The target is S-adenosylmethionine decarboxylase from Pseudomonadota.

Target sequence: MKRFAHSGLHLMANLHEVDPGLTLMTRVDDCQHFCRKVVSDAGLTIVGESFYGFGQGQGVTGALVLAESHLTIHTWPESRYVTLDVFVCNYQEDNSDKASHVFEAVIAAFSPGHVDRFEVQRA

Starting minibinder: RDPRPALEVIHNAADNMLKFGLDPDEVRSIARLDARTYLGPDGDPAILDAFMARIEALIREYQ

The two are predicted to dock like this:
């Protein structure tokens, strides 16, 4: 695919009251493996990935670059907080169902006590 | 905590997007949003500006 269309869907969530003891919050390998599995199971193709763990009970930062979308996650165990961003370009077909599935599956895995959800459509 | 490792993750993602052929305008927007999200509302704007200069340099490498 050479170019994205101008339309896209951006799903954003701020997850609060997350258990800081979850391995997803603190272990880079666990967070990365989980995100890869959710994305692959949804039928999205990973073309690049970059994850970093701060170690010692601290958080993880990661990005998956997908053929038609992008996922970014940041965890802050010290604040019981996670940010999740899923951006999907709908150039070829409506991939919003796949993006919504990934977005909700990741949120559910963190079992947050409260979630602020935002959705932005780019025309 | 030190923002540099997270900004490197975002820069690597931008590089992968450019390699895959994503529109540089979209790469710029995504990288800016990711960096702003990580740095937060209290983040030093000079850090974001310096990072975006790196993103611009990266985009030029693909042109």
């Amino acid at each position: 695919m050479k170019r994205f269309a101008h339309s896209g869907l951006h799903l954003m969530a701020n997850l609060h009251e997350v258990d800081p003891g979850l391995t997803l919050m603190t272990r880079v390998d666990d967070c990365q493996h989980f995100c890869r599995k959710v994305v692959s199971d949804a039928g999205l193709t990973i073309v690049g990935e970059s994850f970093y763990g701060f170690g010692q009970g601290q958080g993880v930062t990661g990005a998956l670059v997908l053929a038609e979308s992008h996922l970014t996650i940041h965890t802050w165990p010290e604040s019981r907080y996670v940010t999740l961003d899923v951006f999907v370009c709908n150039y070829q077909e409506d991939n919003s169902d796949k993006a919504s599935h990934v977005f909700e599956a990741v949120i559910a895995a963190f079992s947050p006590g409260h979630v602020d959800r935002f959705e932005v459509q780019r025309a | 905590r030190d923002p540099r490792p997270a900004l490197e993750v975002i820069h690597n993602a931008a590089d992968n997007m450019l390699k895959f052929g994503l529109d540089p305008d979209e790469v710029r927007s995504i990288a800016r949003l990711d960096a702003r999200t990580y740095l937060g509302p209290d983040g030093d704007p000079a850090i974001l500006d310096a990072f975006m200069a790196r993103i611009e340099a990266l985009i030029r490498e693909y042109q």

All structures and binding outcomes here come from prediction, and none has been measured.

## Mutant 1: Y38F

Y38F, in the binder's second helix, is predicted to be harmless but no improvement. Like tyrosine, phenylalanine rests against target H74 and W76. It also reaches target F54, which binder P5 stops touching. The hydroxyl appears dispensable, and the starting design remains the current lead.

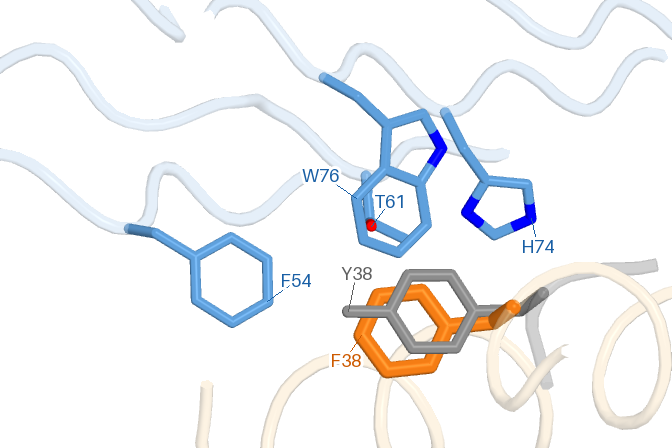
Y38F beside target F54, H74 and W76, with the old side chain gray, the new one orange and target residues blue. These views use one predicted model apiece and draw its polar contacts as dashes; the discussion ignores those that don't recur across predictions.

## Mutant 2: R1T

With R1T, in the binder's N-terminal loop, computed binding goes down sharply. Arginine lies against target F54 and W76, hydrogen-bonds to the T75 backbone and forms a salt bridge with E78. Threonine is probably too short to replace this, and the mutant cannot be placed reliably.

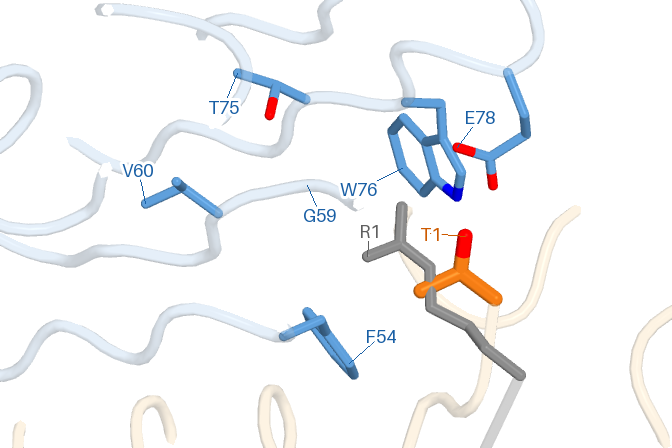
R1T overlaid on the earlier pose, near target F54, T75, W76 and E78.

## Mutant 3: V9L

V9L, in the first helix, is predicted to destabilize the complex severely. Valine fits against target strand residues S50, F51, T61 and G62, whereas leucine yields no dependable binding mode. A helix lying this close to the sheet may have little room for a longer side chain.

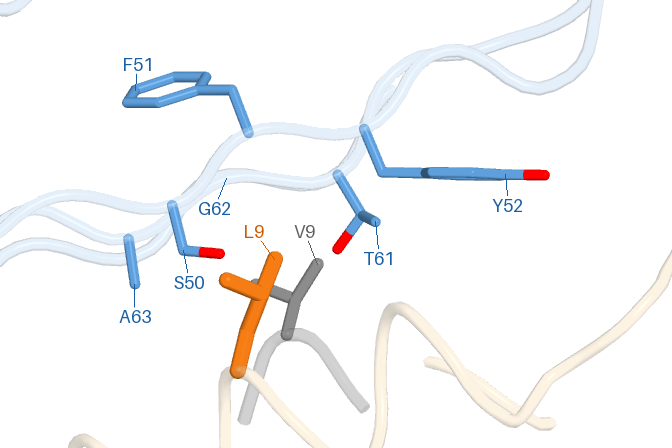
V9L with target S50, F51, T61 and G62.

## Mutant 4: V9M and F20Q

Pairing V9M with F20Q, both in the first helix, is computed to be unfavorable. The binder's placement becomes uncertain. Methionine could crowd valine's site, and glutamine could weaken the nonpolar contact that F20 makes with target V47, but their effects cannot be separated.

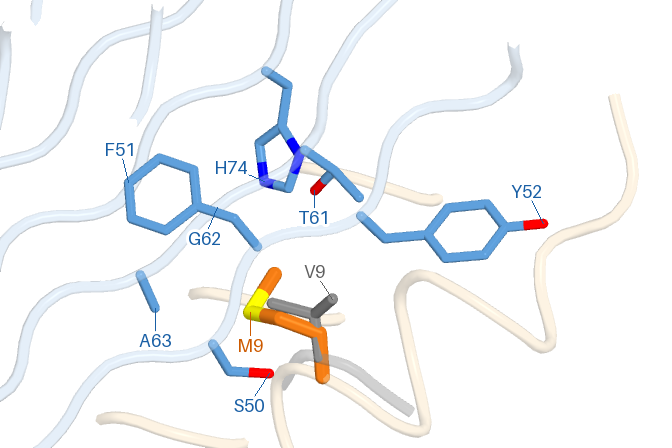
V9M among target S50, F51, T61 and G62.

## Mutant 5: R1F

R1F is predicted to be very harmful, and no convincing bound arrangement emerges. A ring could in principle suit target F54 and W76, but it lacks arginine's charge and hydrogen-bond donors. Bulk alone seems insufficient here.

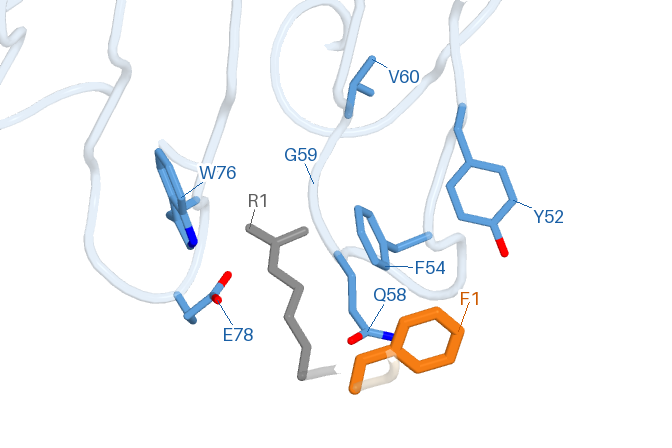
R1F superimposed on the earlier pose, beside target F54, W76 and E78.

## Mutant 6: Y38E

Y38E is predicted to stabilize the complex greatly, and this mutant becomes the current lead. Glutamate stays against target H74 and W76 while adding hydrogen bonds to T61 and H74. A carboxylate probably satisfies these polar groups better than either aromatic ring.

The surroundings adjust too. Binder R1 gains a hydrogen bond to target T61, and binder A6 and V9 reach target F54 and Y52, respectively. In exchange, R1 loses its salt bridge to target E78, P5 its contact with target F54, and N12 its hydrogen bond to target S50.

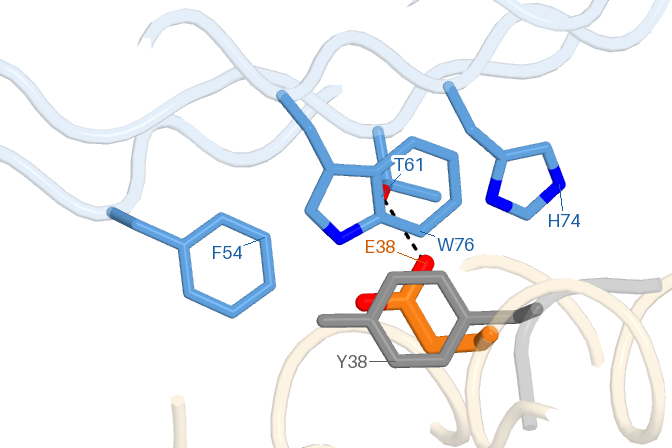
Y38E with target F54, T61, H74 and W76.

## Mutant 7: D34P

Computed binding drops steeply with D34P, in the second helix. Proline still touches target T72 but loses aspartate's hydrogen bond to it, and may distort the helix. These costs apparently outweigh any relief from removing a negative charge near target D85.

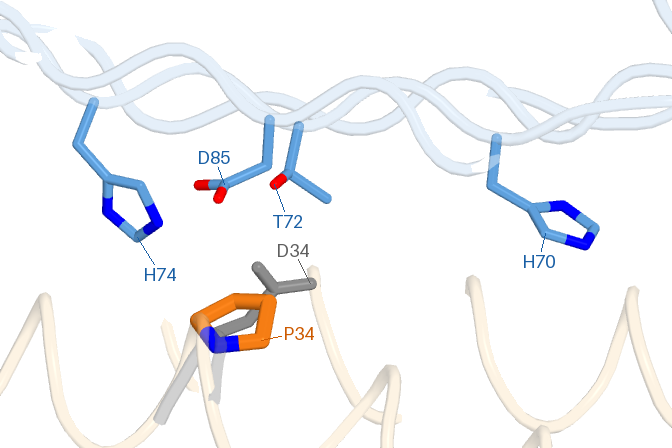
D34P near target H70, T72, H74 and D85.

## Mutant 8: L22F

L22F, in the loop between the helices, is predicted to be helpful and joins Y38E in the current lead. Leucine only grazes target C89, while phenylalanine settles against V65, S69, C89 and Y91. The larger ring seems to cover surface that leucine leaves unused.

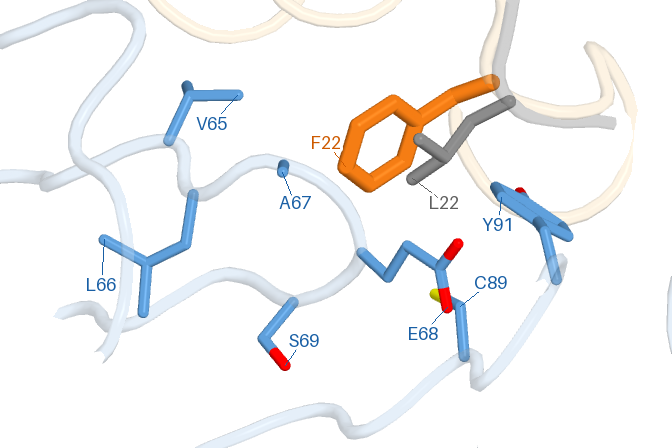
L22F alongside target V65, S69, C89 and Y91.

## Mutant 9: L33R

L33R, in the second helix, is computed to be highly unfavorable. Leucine leans on target F87, while the arginine mutant has no well-defined docking position. A long, charged side chain may be hard to accommodate at this nonpolar contact.

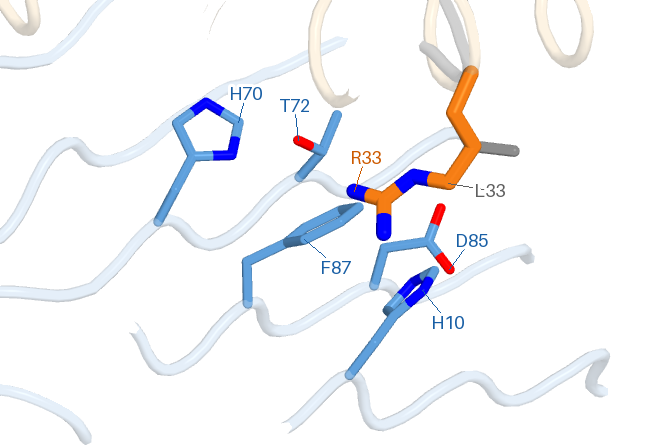
L33R overlaid on the earlier pose, near target H10, D85 and F87.

## Mutant 10: D34N

D34N is predicted to destabilize the complex badly. The binder shifts, and residue 34 gives up its hydrogen bond to target T72, merely brushing T23 instead. Binder R1 loses its bond to target T61, and binder V9 leaves target Y52. Although asparagine is similar in size, the site seems to prefer a carboxylate, even with target D85 nearby.

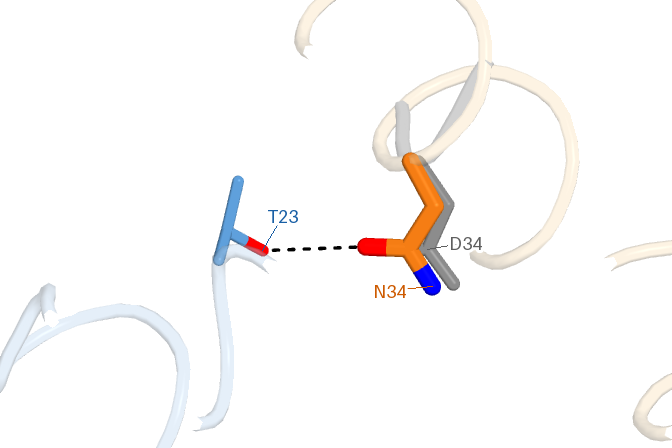
D34N near target T23, with the old binder laid onto the new pose.

## Mutant 11: E26Y and L33R

Together, E26Y and L33R in the second helix send computed binding far down. The mutations replace a glutamate hydrogen-bonded to target Y91 and the leucine against target F87, and no trustworthy arrangement results. L33R is already damaging alone, so this says little about E26Y.

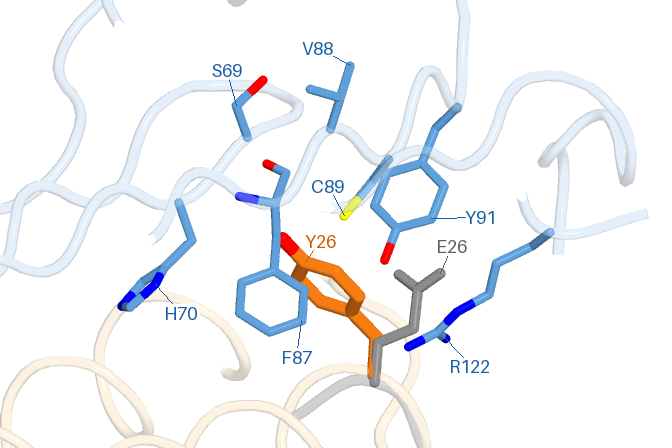
E26Y superimposed on the earlier pose, beside target H70, F87 and Y91.

## Mutant 12: A6I and V9Y

The first-helix pair A6I and V9Y is predicted to be strongly harmful. In the current lead, A6 sits against target F54 and T61, with V9 on the neighboring sheet surface. Enlarging both leaves the binding mode unresolved, plausibly through crowding, though neither can be blamed individually.

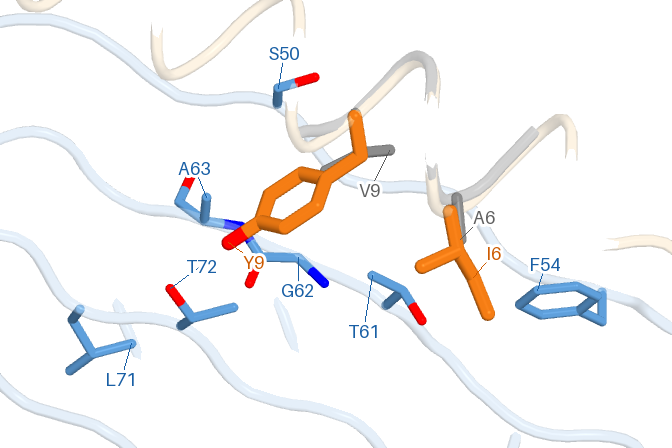
A6I and V9Y overlaid on the earlier pose, with target S50, F54, T61 and G62.

## Mutant 13: E26Y

On its own, E26Y is computed to be very unfavorable. Glutamate's contact and hydrogen bond with target Y91 are given up, and the model is too uncertain to show what tyrosine does instead.

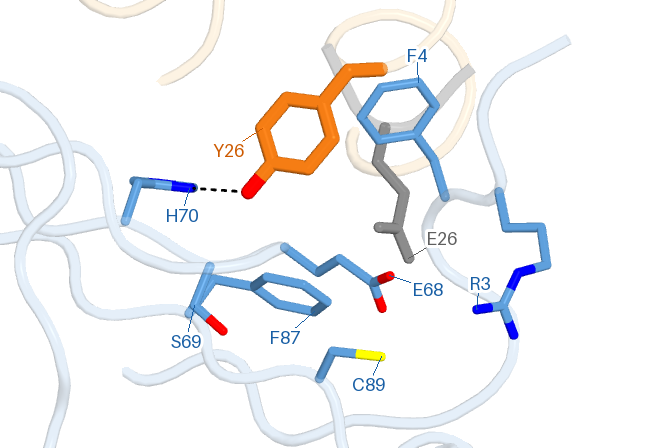
E26Y near target S69, H70, F87 and C89.

## Mutant 14: E26Y and I30F

When E26Y is combined with I30F, one helical turn away, computed binding goes up, and both enter the current lead. Y26 trades target Y91 for contacts with H70 and F87, including a hydrogen bond to H70. Residue 30 keeps target H70 but moves from F87 to T72.

Binder V9, through a backbone interaction, and N12 gain hydrogen bonds to target S50, and binder D34 gains one to target H74. Binder F22 and E38 lose packing against target C89 and H74, respectively.

Since E26Y alone is damaging, the gain depends on I30F, which perhaps makes room for tyrosine beside target F87. Without a lone I30F mutant, it is unclear whether tyrosine adds anything.

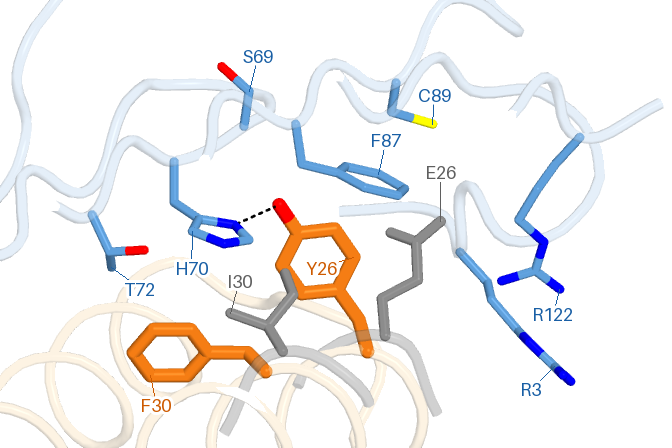
E26Y and I30F with target H70, T72 and F87.

## Mutant 15: R1F

In this new background, R1F is predicted to destabilize the complex. Phenylalanine retains target F54 but loses W76 and the hydrogen bonds to T61 and the T75 backbone. Arginine no longer has its salt bridge in the current lead, so its value probably lies in reach and hydrogen bonding.

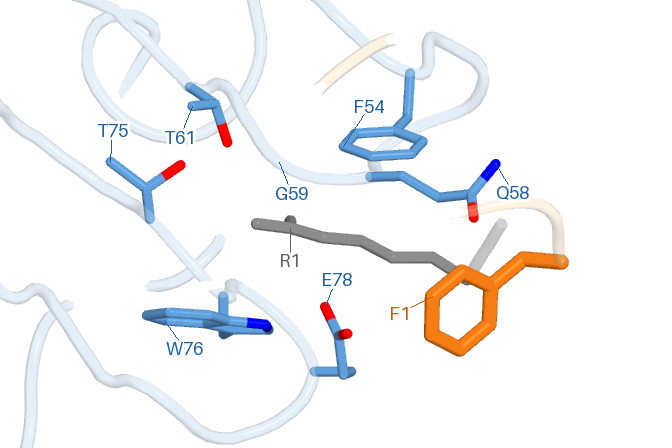
R1F beside target F54, T61, T75 and W76.

## Mutant 16: V9I and Y26F

V9I with Y26F is predicted to be very harmful. Isoleucine keeps most of valine's contacts but loses target T61. Residue 26, without its hydroxyl, leaves target H70 and lies against F87 and R122. Binder N16 and F22 also lose target G48 and A67, respectively, although binder D34 gains packing with target H74. Either mutation could be responsible.

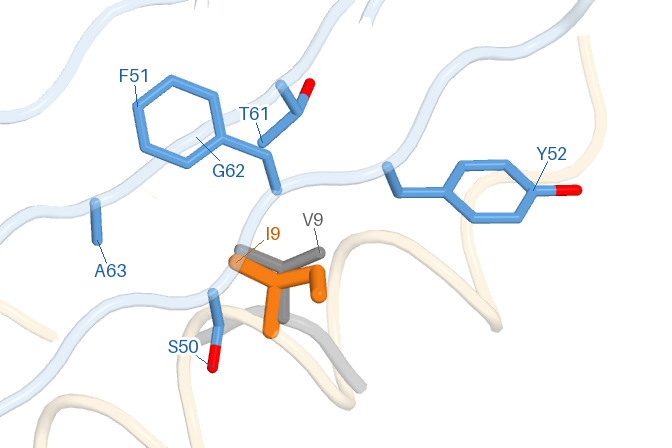
V9I among target S50, F51, Y52, T61 and G62.

## Mutant 17: R1Y and T37L

Combining R1Y with the second-helix mutation T37L lowers computed binding greatly. Tyrosine keeps only target F54, as phenylalanine does, and leucine retains threonine's contacts with target H74 and T83 but loses W76. Losing arginine's hydrogen bonds probably contributes, while the effect of T37L is not isolated.

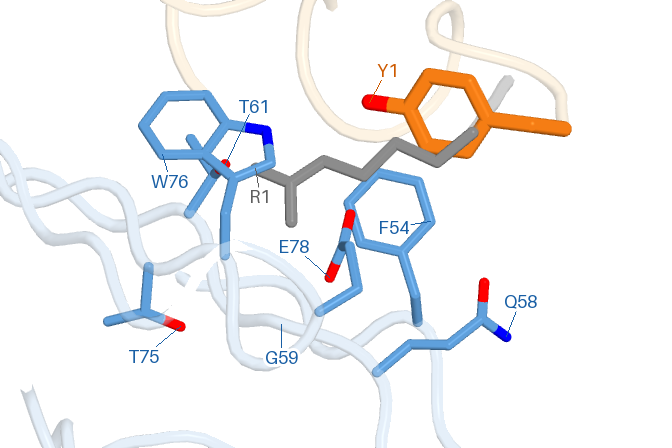
R1Y near target F54, T61, T75 and W76.

## Mutant 18: E38K

The charge reversal E38K is computed to be strongly unfavorable. Lysine touches target H74 but makes neither of glutamate's hydrogen bonds to T61 and H74. The contacts that binder R1, A6 and V9 gained with Y38E disappear too, suggesting that glutamate helps organize this whole region.

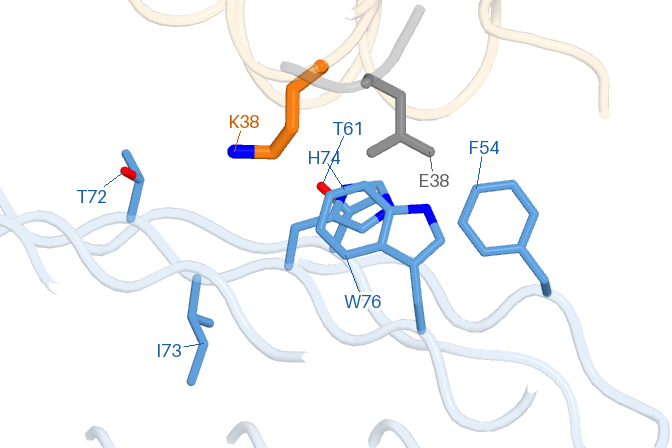
E38K with target F54, T61, H74 and W76.

## What the predictions favor

The best design is mutant 14, which carries L22F, E26Y, I30F and Y38E and is predicted to bind far better than the starting minibinder.

Its sequence: RDPRPALEVIHNAADNMLKFGFDPDYVRSFARLDARTELGPDGDPAILDAFMARIEALIREYQ

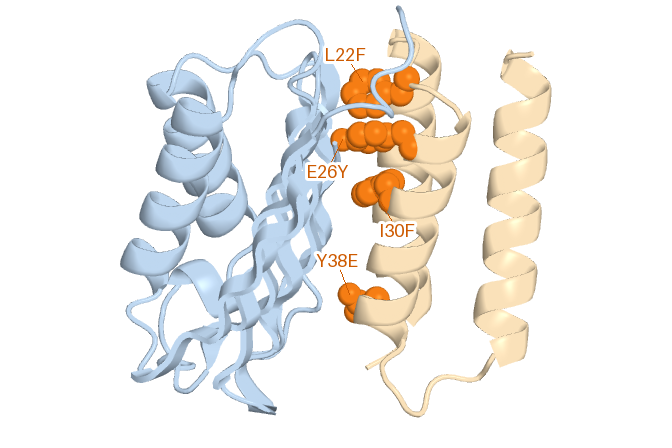
The whole final complex, with the target pale blue, the binder pale orange and side chains that differ from the start as orange spheres.

The predictions favor a binder that lays two helices across the target's sheet and supplies polar partners for target T61, T72, H74 and the T75 backbone. That means arginine at binder position 1, aspartate at 34 and glutamate at 38. Along the first helix, they favor keeping the compact A6 and V9, as every mutant that enlarges position 9 lowers computed binding.

Aromatic bulk is favored elsewhere: phenylalanine at binder position 22, against target V65 and S69, and Y26 together with F30 around target H70. The changes to avoid, by these predictions, are replacing R1, putting proline or asparagine at 34, adding a positive charge at 33 or 38, and introducing Y26 without F30.